# Side-chain requirements of a minibinder against a CarD family regulator

The target was a bacterial CarD family transcriptional regulator, with the sequence: MFNIGDVAVYPAHGVGVIEAVENKVIGGEERTFYVMRILENNMTVLVPKDSAERVGLRQVISREEAQEVYRILSEKEVSINHQTWNRRYREYMEKIKSGSIFEVARVYRDLHLVRQSKPLSYGERKLFDTARSLLVRELSLAEGLKEEEVEEKIRKALS

The starting design was a minibinder of 63 residues: MKFREIQRTKDYITYLAEPYREGGFAKFNFLEVSKDGEKRTLLIVDAPDLIQMSDETLLRIIN

Co-folded model of the target and the binder:
């Protein structure tokens, strides 16, 4: 349950703020929506209150969960996939859309490792930048750190 | 992504992309374009596959 002014996280789009709770009449029934503003791109998302958990709307992760993110980023085992580029891209997209920051961390870690060997494709670069933004913004809030400080912690975990 | 106009006011035009399903939910993407520039609004409505949404109903939800 969220209130106006609460910070929440929406799958694939990241951190936003609940700006309003609005009642709408749909098919003769009154339904309630959260009106959420995504901080990254200023987009508006309307989330049905009754379905918020099923859609993946959640609170910002805890400090303990933030430490698990850094642990995942620190894993050095290379995930060598012999899948085609299209399948690998789709898998990364699915992980980003999952709503799990841990899956996002795994995408970022994997693309960082790939980048060490070869330049990322355009699509991979967009996923890389998306994953980085999702991690930095949420970790900054979870830890009460500036984004620059979080970026440095991520860099250290990956090294 | 293919957009069609569903609303026009003095200040902006609202477009709707072809709806799609993701994770068992119907997703409705709107693009609101102001007269002075481009403004993008992402609207995601959790609708079961069996519910049909008219343009009028969708506009009521977002306005």
């Amino acid at each position: 349950m969220f209130n106006i002014g609460d910070v929440a996280v929406y799958p694939a789009h990241g951190v936003g703020v609940i700006e309003a709770v609005e009642n709408k009449v749909i098919g003769g029934e009154e339904r309630t929506f959260y009106v959420m503003r995504i901080l990254e791109n200023n987009m508006t998302v309307l989330v049905p209150k009754d379905s918020a958990e099923r859609v993946g709307l959640r609170q910002v992760i805890s400090r303990e969960e933030a430490q698990e993110v850094y642990r995942i980023l620190s894993e050095k085992e290379v995930s060598i996939n012999h899948q085609t580029w299209n399948r690998r891209y789709r898998e990364y997209m699915e992980k980003i859309k999952s709503g799990s920051i841990f899956e996002v961390a795994r995408v970022y870690r994997d693309l960082h490792l790939v980048r060490q060997s070869k330049p990322l494709s355009y699509g991979e670069r967009k996923l890389f930048d998306t994953a980085r933004s999702l991690l930095v913004r949420e970790l900054s809030l979870a830890e009460g750190l500036k984004e620059e400080e979080v970026e440095e912690k991520i860099r250290k975990a990956l090294s | 992504m293919k957009f069609r106009e569903i609303q026009r006011t003095k200040d902006y035009i609202t477009y709707l992309a072809e709806p799609y399903r993701e994770g068992g939910f119907a997703k409705f993407n709107f693009l609101e374009v102001s007269k002075d520039g481009e403004k993008r609004t992402l609207l995601i409505v959790d609708a079961p596959d069996l519910i049909q949404m008219s343009d009028e109903t969708l506009l009521r939800i977002i306005n």

The site centred on the target strand running from Met43 to Leu46, which paired with the binder's fifth strand. Target Lys24, Ile26 and Phe33 formed one flank, and target Ser51, Arg54, Val55 and Lys97 another. Nothing was tested at the bench: all structures and outcomes were computed. Below, residues belong to the binder unless assigned to the target.

## The paired strand and its flanks

The first variant, with asparagine in place of Leu43, ranked worse than the start. The leucine, on the fifth strand, had rested against target Leu46. Asparagine made backbone hydrogen bonds with target Thr44 and Leu46, but these apparently did not compensate for the lost nonpolar contact.

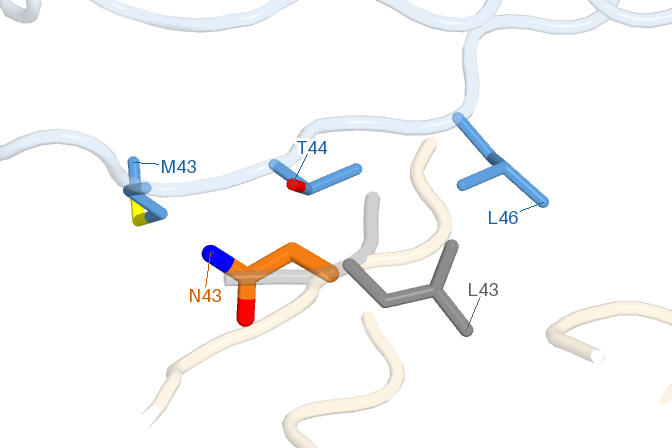
Asparagine (orange) in place of Leu43 (gray), with target Met43, Thr44 and Leu46 in blue. Only one of the repeated predictions is pictured each time, with dashes for its possible hydrogen bonds; only those that persist from model to model count as bonds in the text.

Tryptophan in place of both Arg60 and Ile61, in the second helix, left the ranking about level, and the start was retained. Arg60 had only grazed the target, while Ile61 lay against target Ile26 and Phe33. In a different pose, Trp60 reached target Ala12, Met93, Ile96, Lys97 and Leu127, and Trp61 met target Tyr10, His13, Met43 and Val45. Extensive new contact thus brought no predicted advantage.

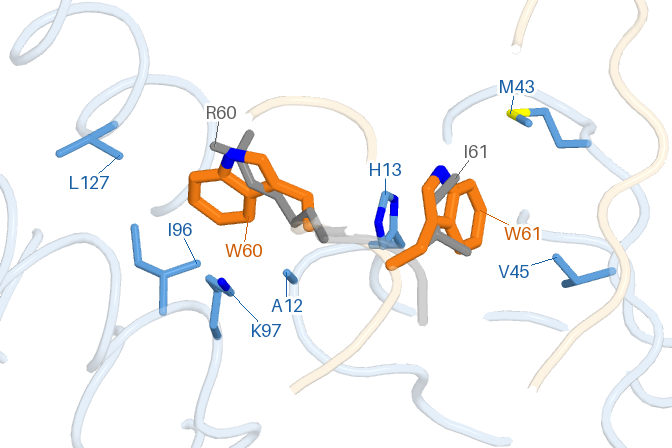
Tryptophans in place of Arg60 and Ile61 near target His13, Met43 and Ile96, with the old binder laid onto the new pose.

With glutamate in place of Asp46, the modelled interface improved, and the mutation was carried forward. In the loop after the fifth strand, aspartate had bonded to target Ser51 and Arg54. Glutamate instead formed a salt bridge with target Arg31 and touched target Phe33. Its additional methylene probably gave the carboxylate more reach in this basic region.

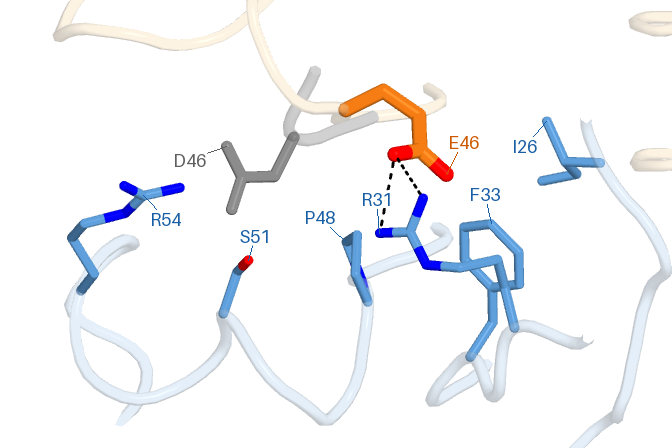
Glutamate in place of Asp46, among target Arg31, Phe33, Ser51 and Arg54.

## The sheet and the target's helical flank

A variant combining valine in place of Thr14, proline in place of Lys27 and isoleucine in place of Glu38 ranked far worse than the best design so far. It could not be placed reliably on the target, although of these strand residues only Lys27 had even brushed it, at target Tyr10. Proline lacks an amide hydrogen and may have disrupted the sheet, but its effect was not isolated.

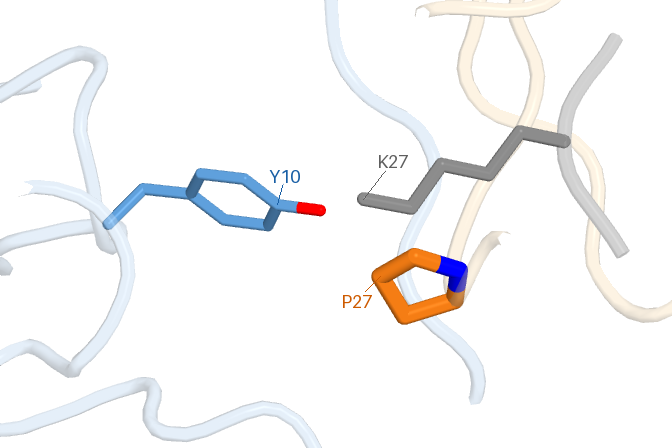
Proline in place of Lys27 beside target Tyr10, superposed on the earlier pose.

Glutamine in place of Glu22 and methionine in place of Phe25 together had a strongly negative predicted effect. Glu22, on the third strand, had formed a salt bridge with target Lys97, and Phe25, on the fourth, had covered target Ser51, Arg54 and Val55. With both the charge and the ring removed, no dependable arrangement emerged.

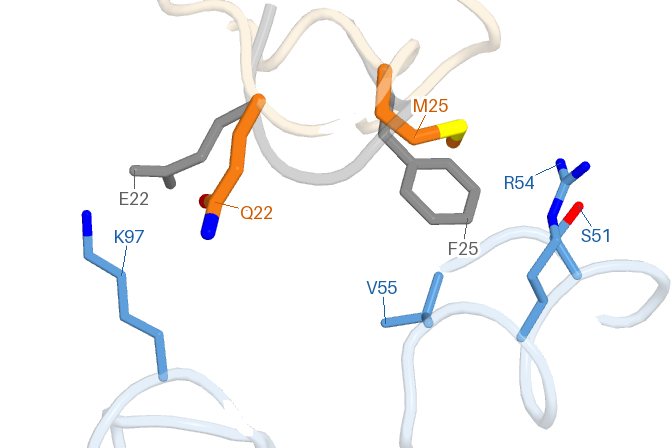
Glutamine in place of Glu22 and methionine in place of Phe25, overlaid on the earlier pose near target Arg54, Val55 and Lys97.

Leucine in place of Phe25, alone, was far inferior by the score. It still met target Arg54 and Val55 but no longer reached target Ser51. Hydrophobicity therefore seemed insufficient here, perhaps because a flat ring covers this surface better than a smaller, branched side chain.

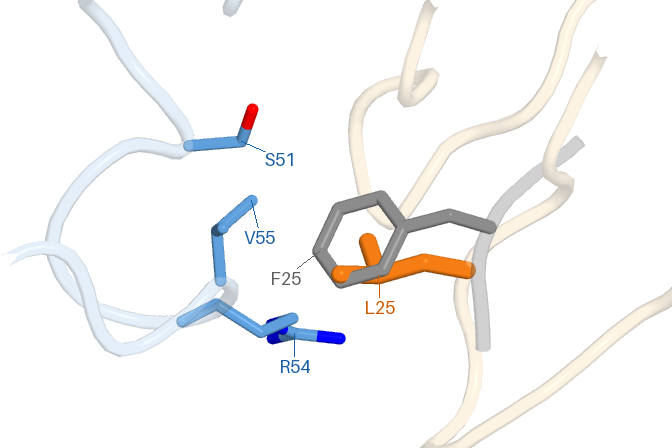
Leucine in place of Phe25, with target Ser51, Arg54 and Val55.

## Along the fifth strand

Phenylalanine in place of Val45 made the design much less likely to bind, by the model. Valine had shared a backbone hydrogen bond with target Leu46, which phenylalanine scarcely reached, and Glu46 lost its contacts with target Arg31 and Phe33. The ring was probably too bulky for close strand pairing.

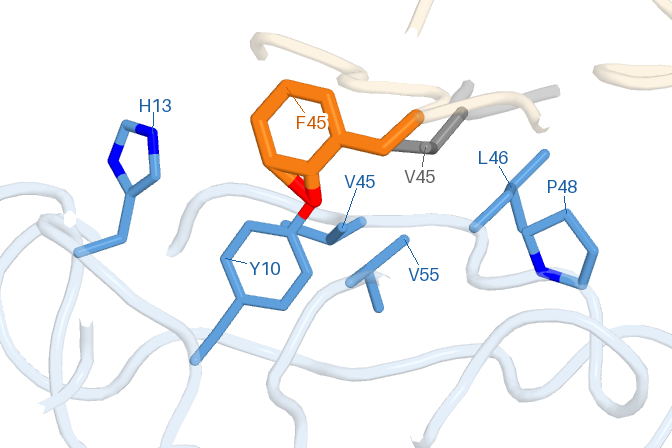
Phenylalanine in place of Val45, near target Tyr10, Leu46 and Pro48.

Isoleucine in place of Glu38, with threonine in place of Ile44, ranked far better and gave the new best design so far. Ile44 had leaned on target Leu46; Thr44 bonded to that residue's backbone, hydrogen-bonded to target Tyr10 and touched target Pro48. The pose shifted, and Arg40 took over from Thr41 in pairing with target Thr44. Position 38 made no lasting contact in either form, but isoleucine favors strands and could have acted indirectly, so neither mutation could be credited alone.

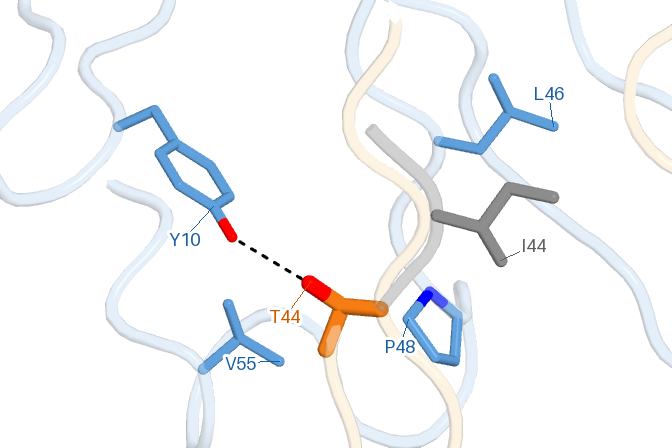
Threonine in place of Ile44, with target Tyr10, Leu46, Pro48 and Val55.

## The rim and the central contacts

With serine in place of Phe25 and glycine in place of both Glu46 and Arg60, the modelled interface deteriorated sharply. In the shifted pose, Glu46 had bonded to target Ser51 and Arg54, and Arg60 to the backbone of target Val25. Removing these side chains along with the aromatic ring left the binder's position unresolved.

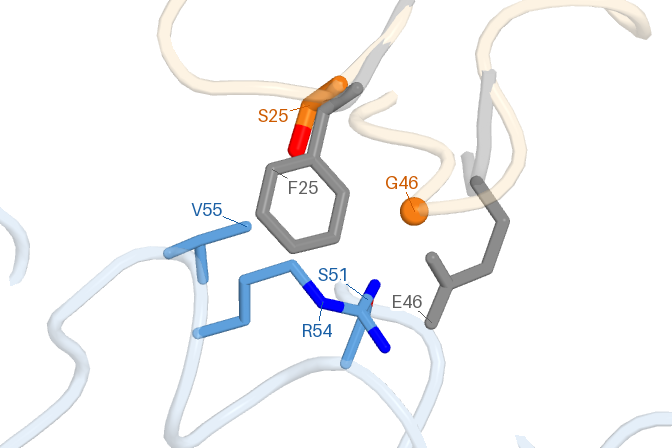
Serine in place of Phe25 and glycine in place of Glu46, near target Ser51, Arg54 and Val55.

Alanine in place of Gly24, lysine in place of Arg40 and proline in place of Arg60 together ranked far worse. Lysine preserved the contacts with target Met43 and Thr44. However, loop position 24 lost its faint contact with target Arg54, and position 60 its bond to target Val25. Proline may also have distorted the second helix, though the contributions could not be separated.

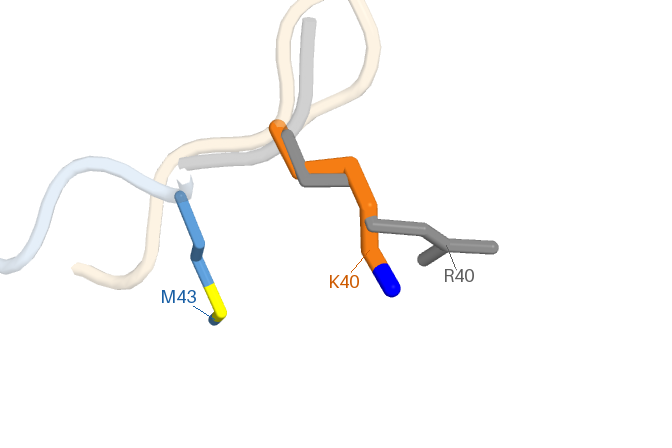
Lysine in place of Arg40, beside target Met43.

For leucine in place of Glu22 with proline in place of Asp49, the predicted effect was strongly negative. The salt bridges from Glu22 to target Lys97 and from Asp49 to target Arg31 both disappeared, as did the first helix's packing against target Ile26. Uncharged replacements presumably suited these basic partners poorly.

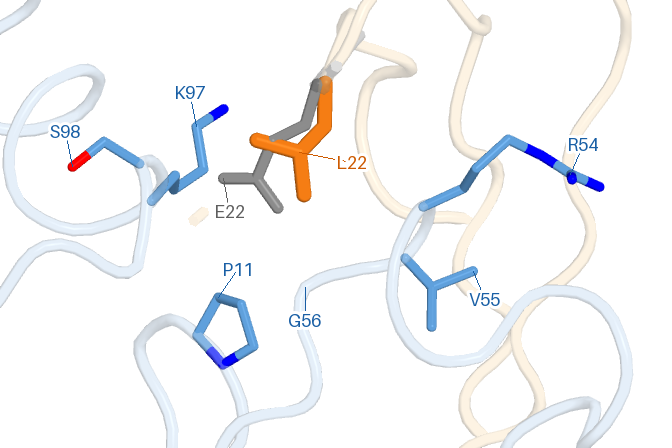
Leucine in place of Glu22 near target Arg54, Val55 and Lys97, with the old binder laid onto the new pose.

A variant carrying glutamine in place of Phe25, isoleucine in place of Leu42 and tryptophan in place of Val45 was far inferior by the score. No trustworthy complex was obtained. Leu42 had nestled against target Tyr10, Met43 and Val45, and the binder's Val45 against target Phe33. Because losing the ring at 25 and enlarging 45 had each been costly before, this said little about isoleucine at 42.

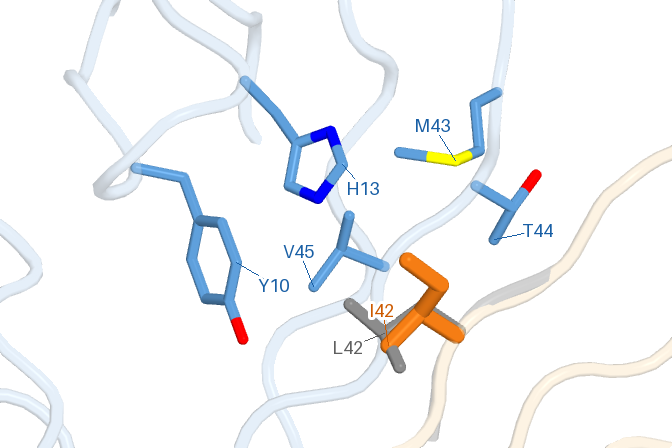
Isoleucine in place of Leu42, among target Tyr10, Met43, Thr44 and Val45.

Leucine in place of Phe25, aspartate in place of Glu46 and leucine in place of Gln52 made binding much less likely, by the model. Gln52, in the first helix, had touched target Ile26 and Gly27, but the variant's placement was too uncertain to assign contacts. Earlier comparisons had disfavored both Leu25 and Asp46, leaving the role of Leu52 open.

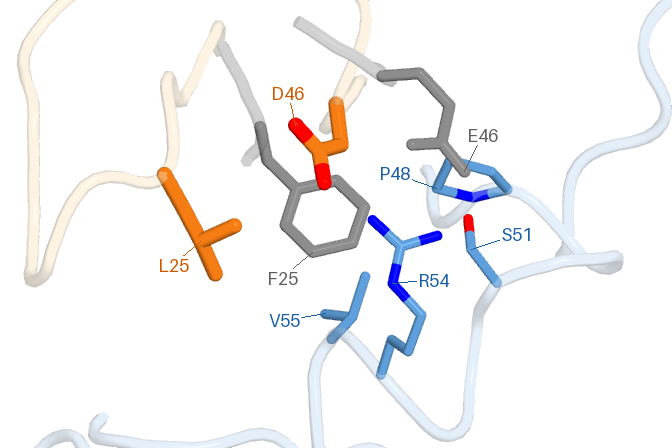
Leucine in place of Phe25 and aspartate in place of Glu46, overlaid on the earlier pose near target Ser51, Arg54 and Val55.

## The first helix and the neighbouring strand

Lysine in place of Leu50 ranked far worse. This first-helix leucine had made no persistent contact with the target, yet the variant had no well-defined pose. The contacts did not explain the result.

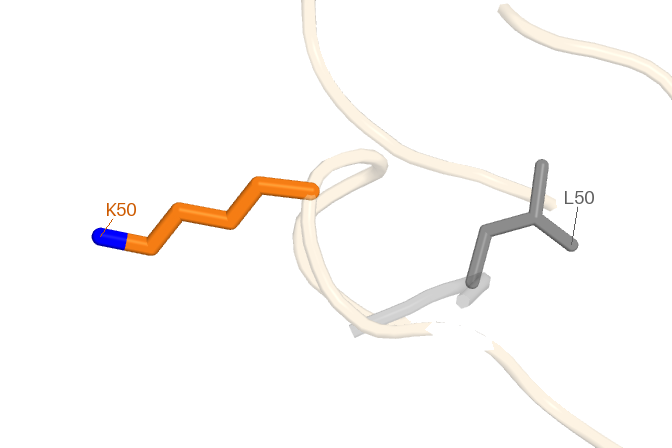
Lysine in place of Leu50, superposed on the earlier pose, with no target residue near enough to draw.

Isoleucine in place of Leu43 was about neutral by the score and was not adopted. It kept the contact with target Leu46 and gave up that with target Phe33. Taken with the asparagine variant, this suggested that nonpolar contact with target Leu46 mattered more than exact shape.

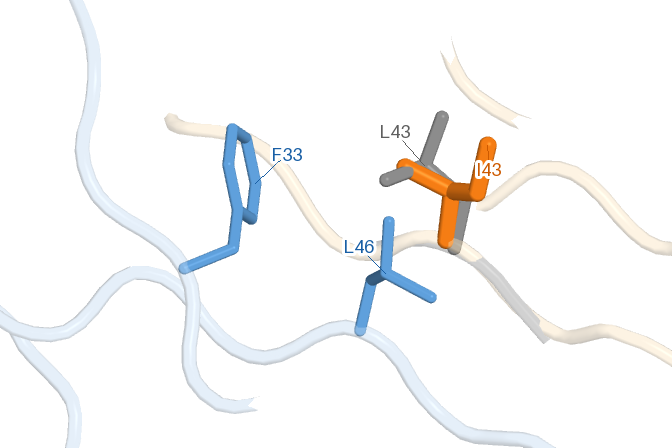
Isoleucine in place of Leu43, beside target Phe33 and Leu46.

With isoleucine in place of Met53, the modelled interface deteriorated greatly. Methionine had extended from its loop to target Ile26, whereas isoleucine made no stable contact, and Asp49 also parted from target Ile26 and Arg31. The shorter, branched side chain may have changed how this whole segment sat.

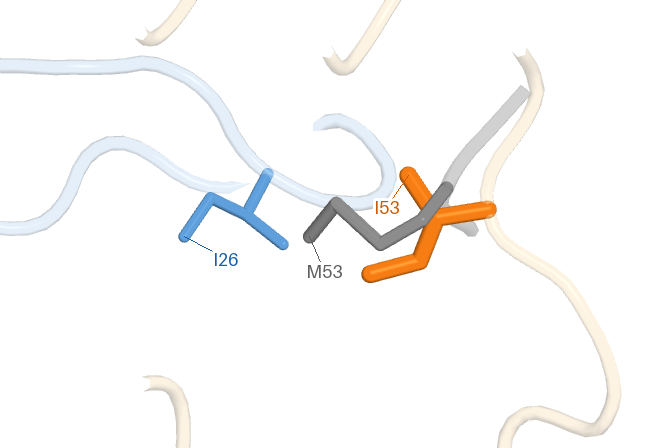
Isoleucine in place of Met53, with target Ile26.

Aspartate in place of Glu22, combined with threonine in place of Leu42, had a large negative predicted effect. The binder could not be positioned with confidence. The shorter acid may have fallen short of target Lys97, and threonine offered less nonpolar surface to target Tyr10, Met43 and Val45; either could have been responsible.

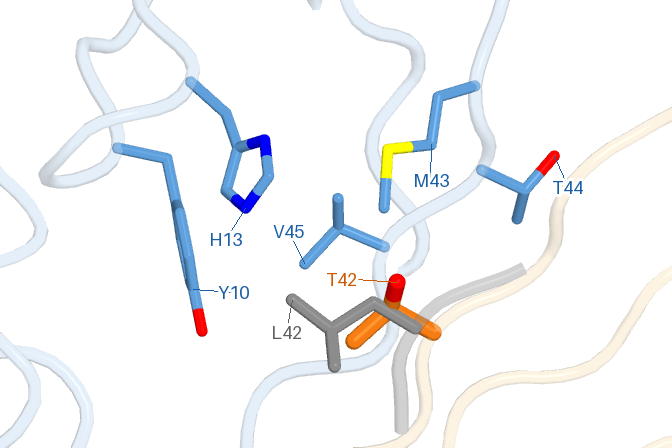
Threonine in place of Leu42, overlaid on the earlier pose among target Tyr10, Met43 and Val45.

Isoleucine in place of Thr44, glutamate in place of Ala47 and lysine in place of Leu50 together ranked better, and all were carried forward. Ile44 exchanged the hydrogen bond to target Tyr10 for packing against target Tyr10 and Val55, keeping its backbone pairing. Two previously unengaged positions joined in: Glu47 formed a salt bridge with target Arg31, and Lys50 lay against target Ile26, both former partners of Asp49. Since Lys50 alone had ranked far worse, its effect evidently depended on the accompanying mutations.

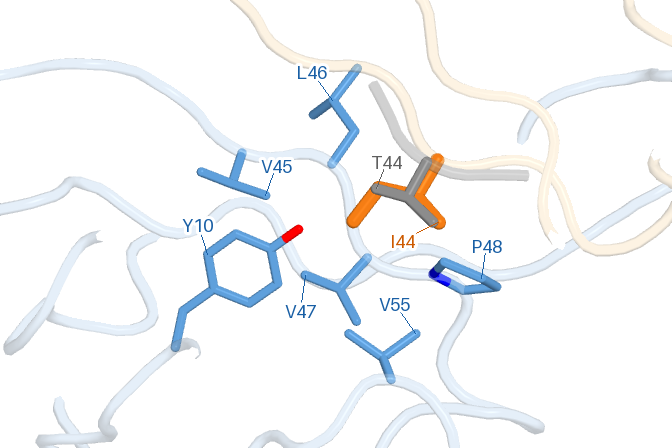
Isoleucine in place of Thr44, among target Tyr10, Leu46, Pro48 and Val55.

Arginine in place of Glu46 ranked about the same and was not retained. It kept the hydrogen bond to target Ser51 but lost the salt bridge that glutamate now made with target Arg31, and brought positive charge near target Arg54. Asp49 regained target Arg31 and Ile26, which may have offset the charge reversal.

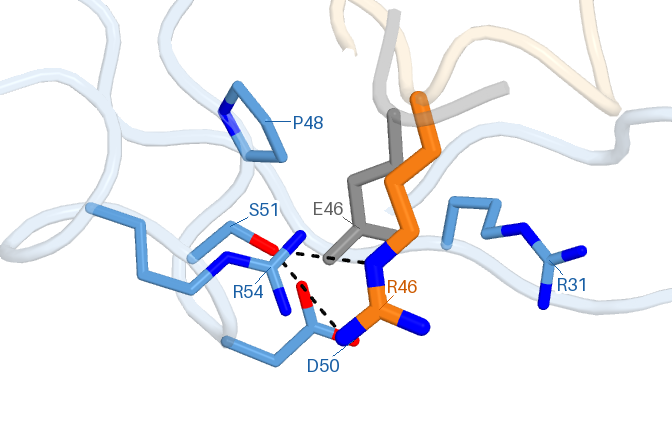
Arginine in place of Glu46, near target Arg31, Ser51 and Arg54.

## The interface as a whole

The best design overall carried Ile38, Glu46, Glu47 and Lys50, with position 44 returned to isoleucine. It ranked far better than the start, and its interface was predicted with confidence.

Its sequence was: MKFREIQRTKDYITYLAEPYREGGFAKFNFLEVSKDGIKRTLLIVEEPDKIQMSDETLLRIIN

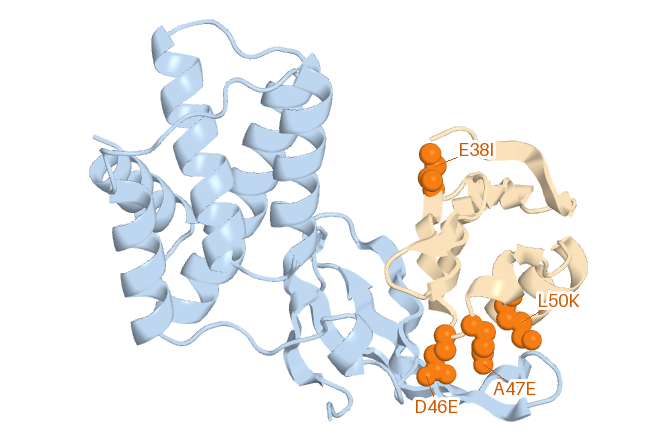
The final complex, with the target pale blue, the binder pale orange and side chains that differ from the start as orange spheres.

The predictions favored a binder strand paired with the backbone of target Thr44 and Leu46. Along it, they favored leucine at 42 against target Tyr10, Met43 and Val45, leucine or isoleucine at 43, and a compact valine at 45. Threonine and isoleucine, both β-branched, each appeared at 44 in an improved combination. On the flanks, the preferred design had phenylalanine at 25 over target Ser51, Arg54 and Val55, glutamate at 22 facing target Lys97, and an acidic residue within reach of target Arg31, supplied variously by position 46, 47 or 49. The evidence for positions 22 and 42 came only from combined mutations.

The predictions disfavored removing the ring at 25, asparagine at 43, aromatic bulk at 45, isoleucine at 53, and lysine at 50 without its accompanying mutations. Every variant that put proline into a strand or helix also ranked far worse, although each carried other changes too.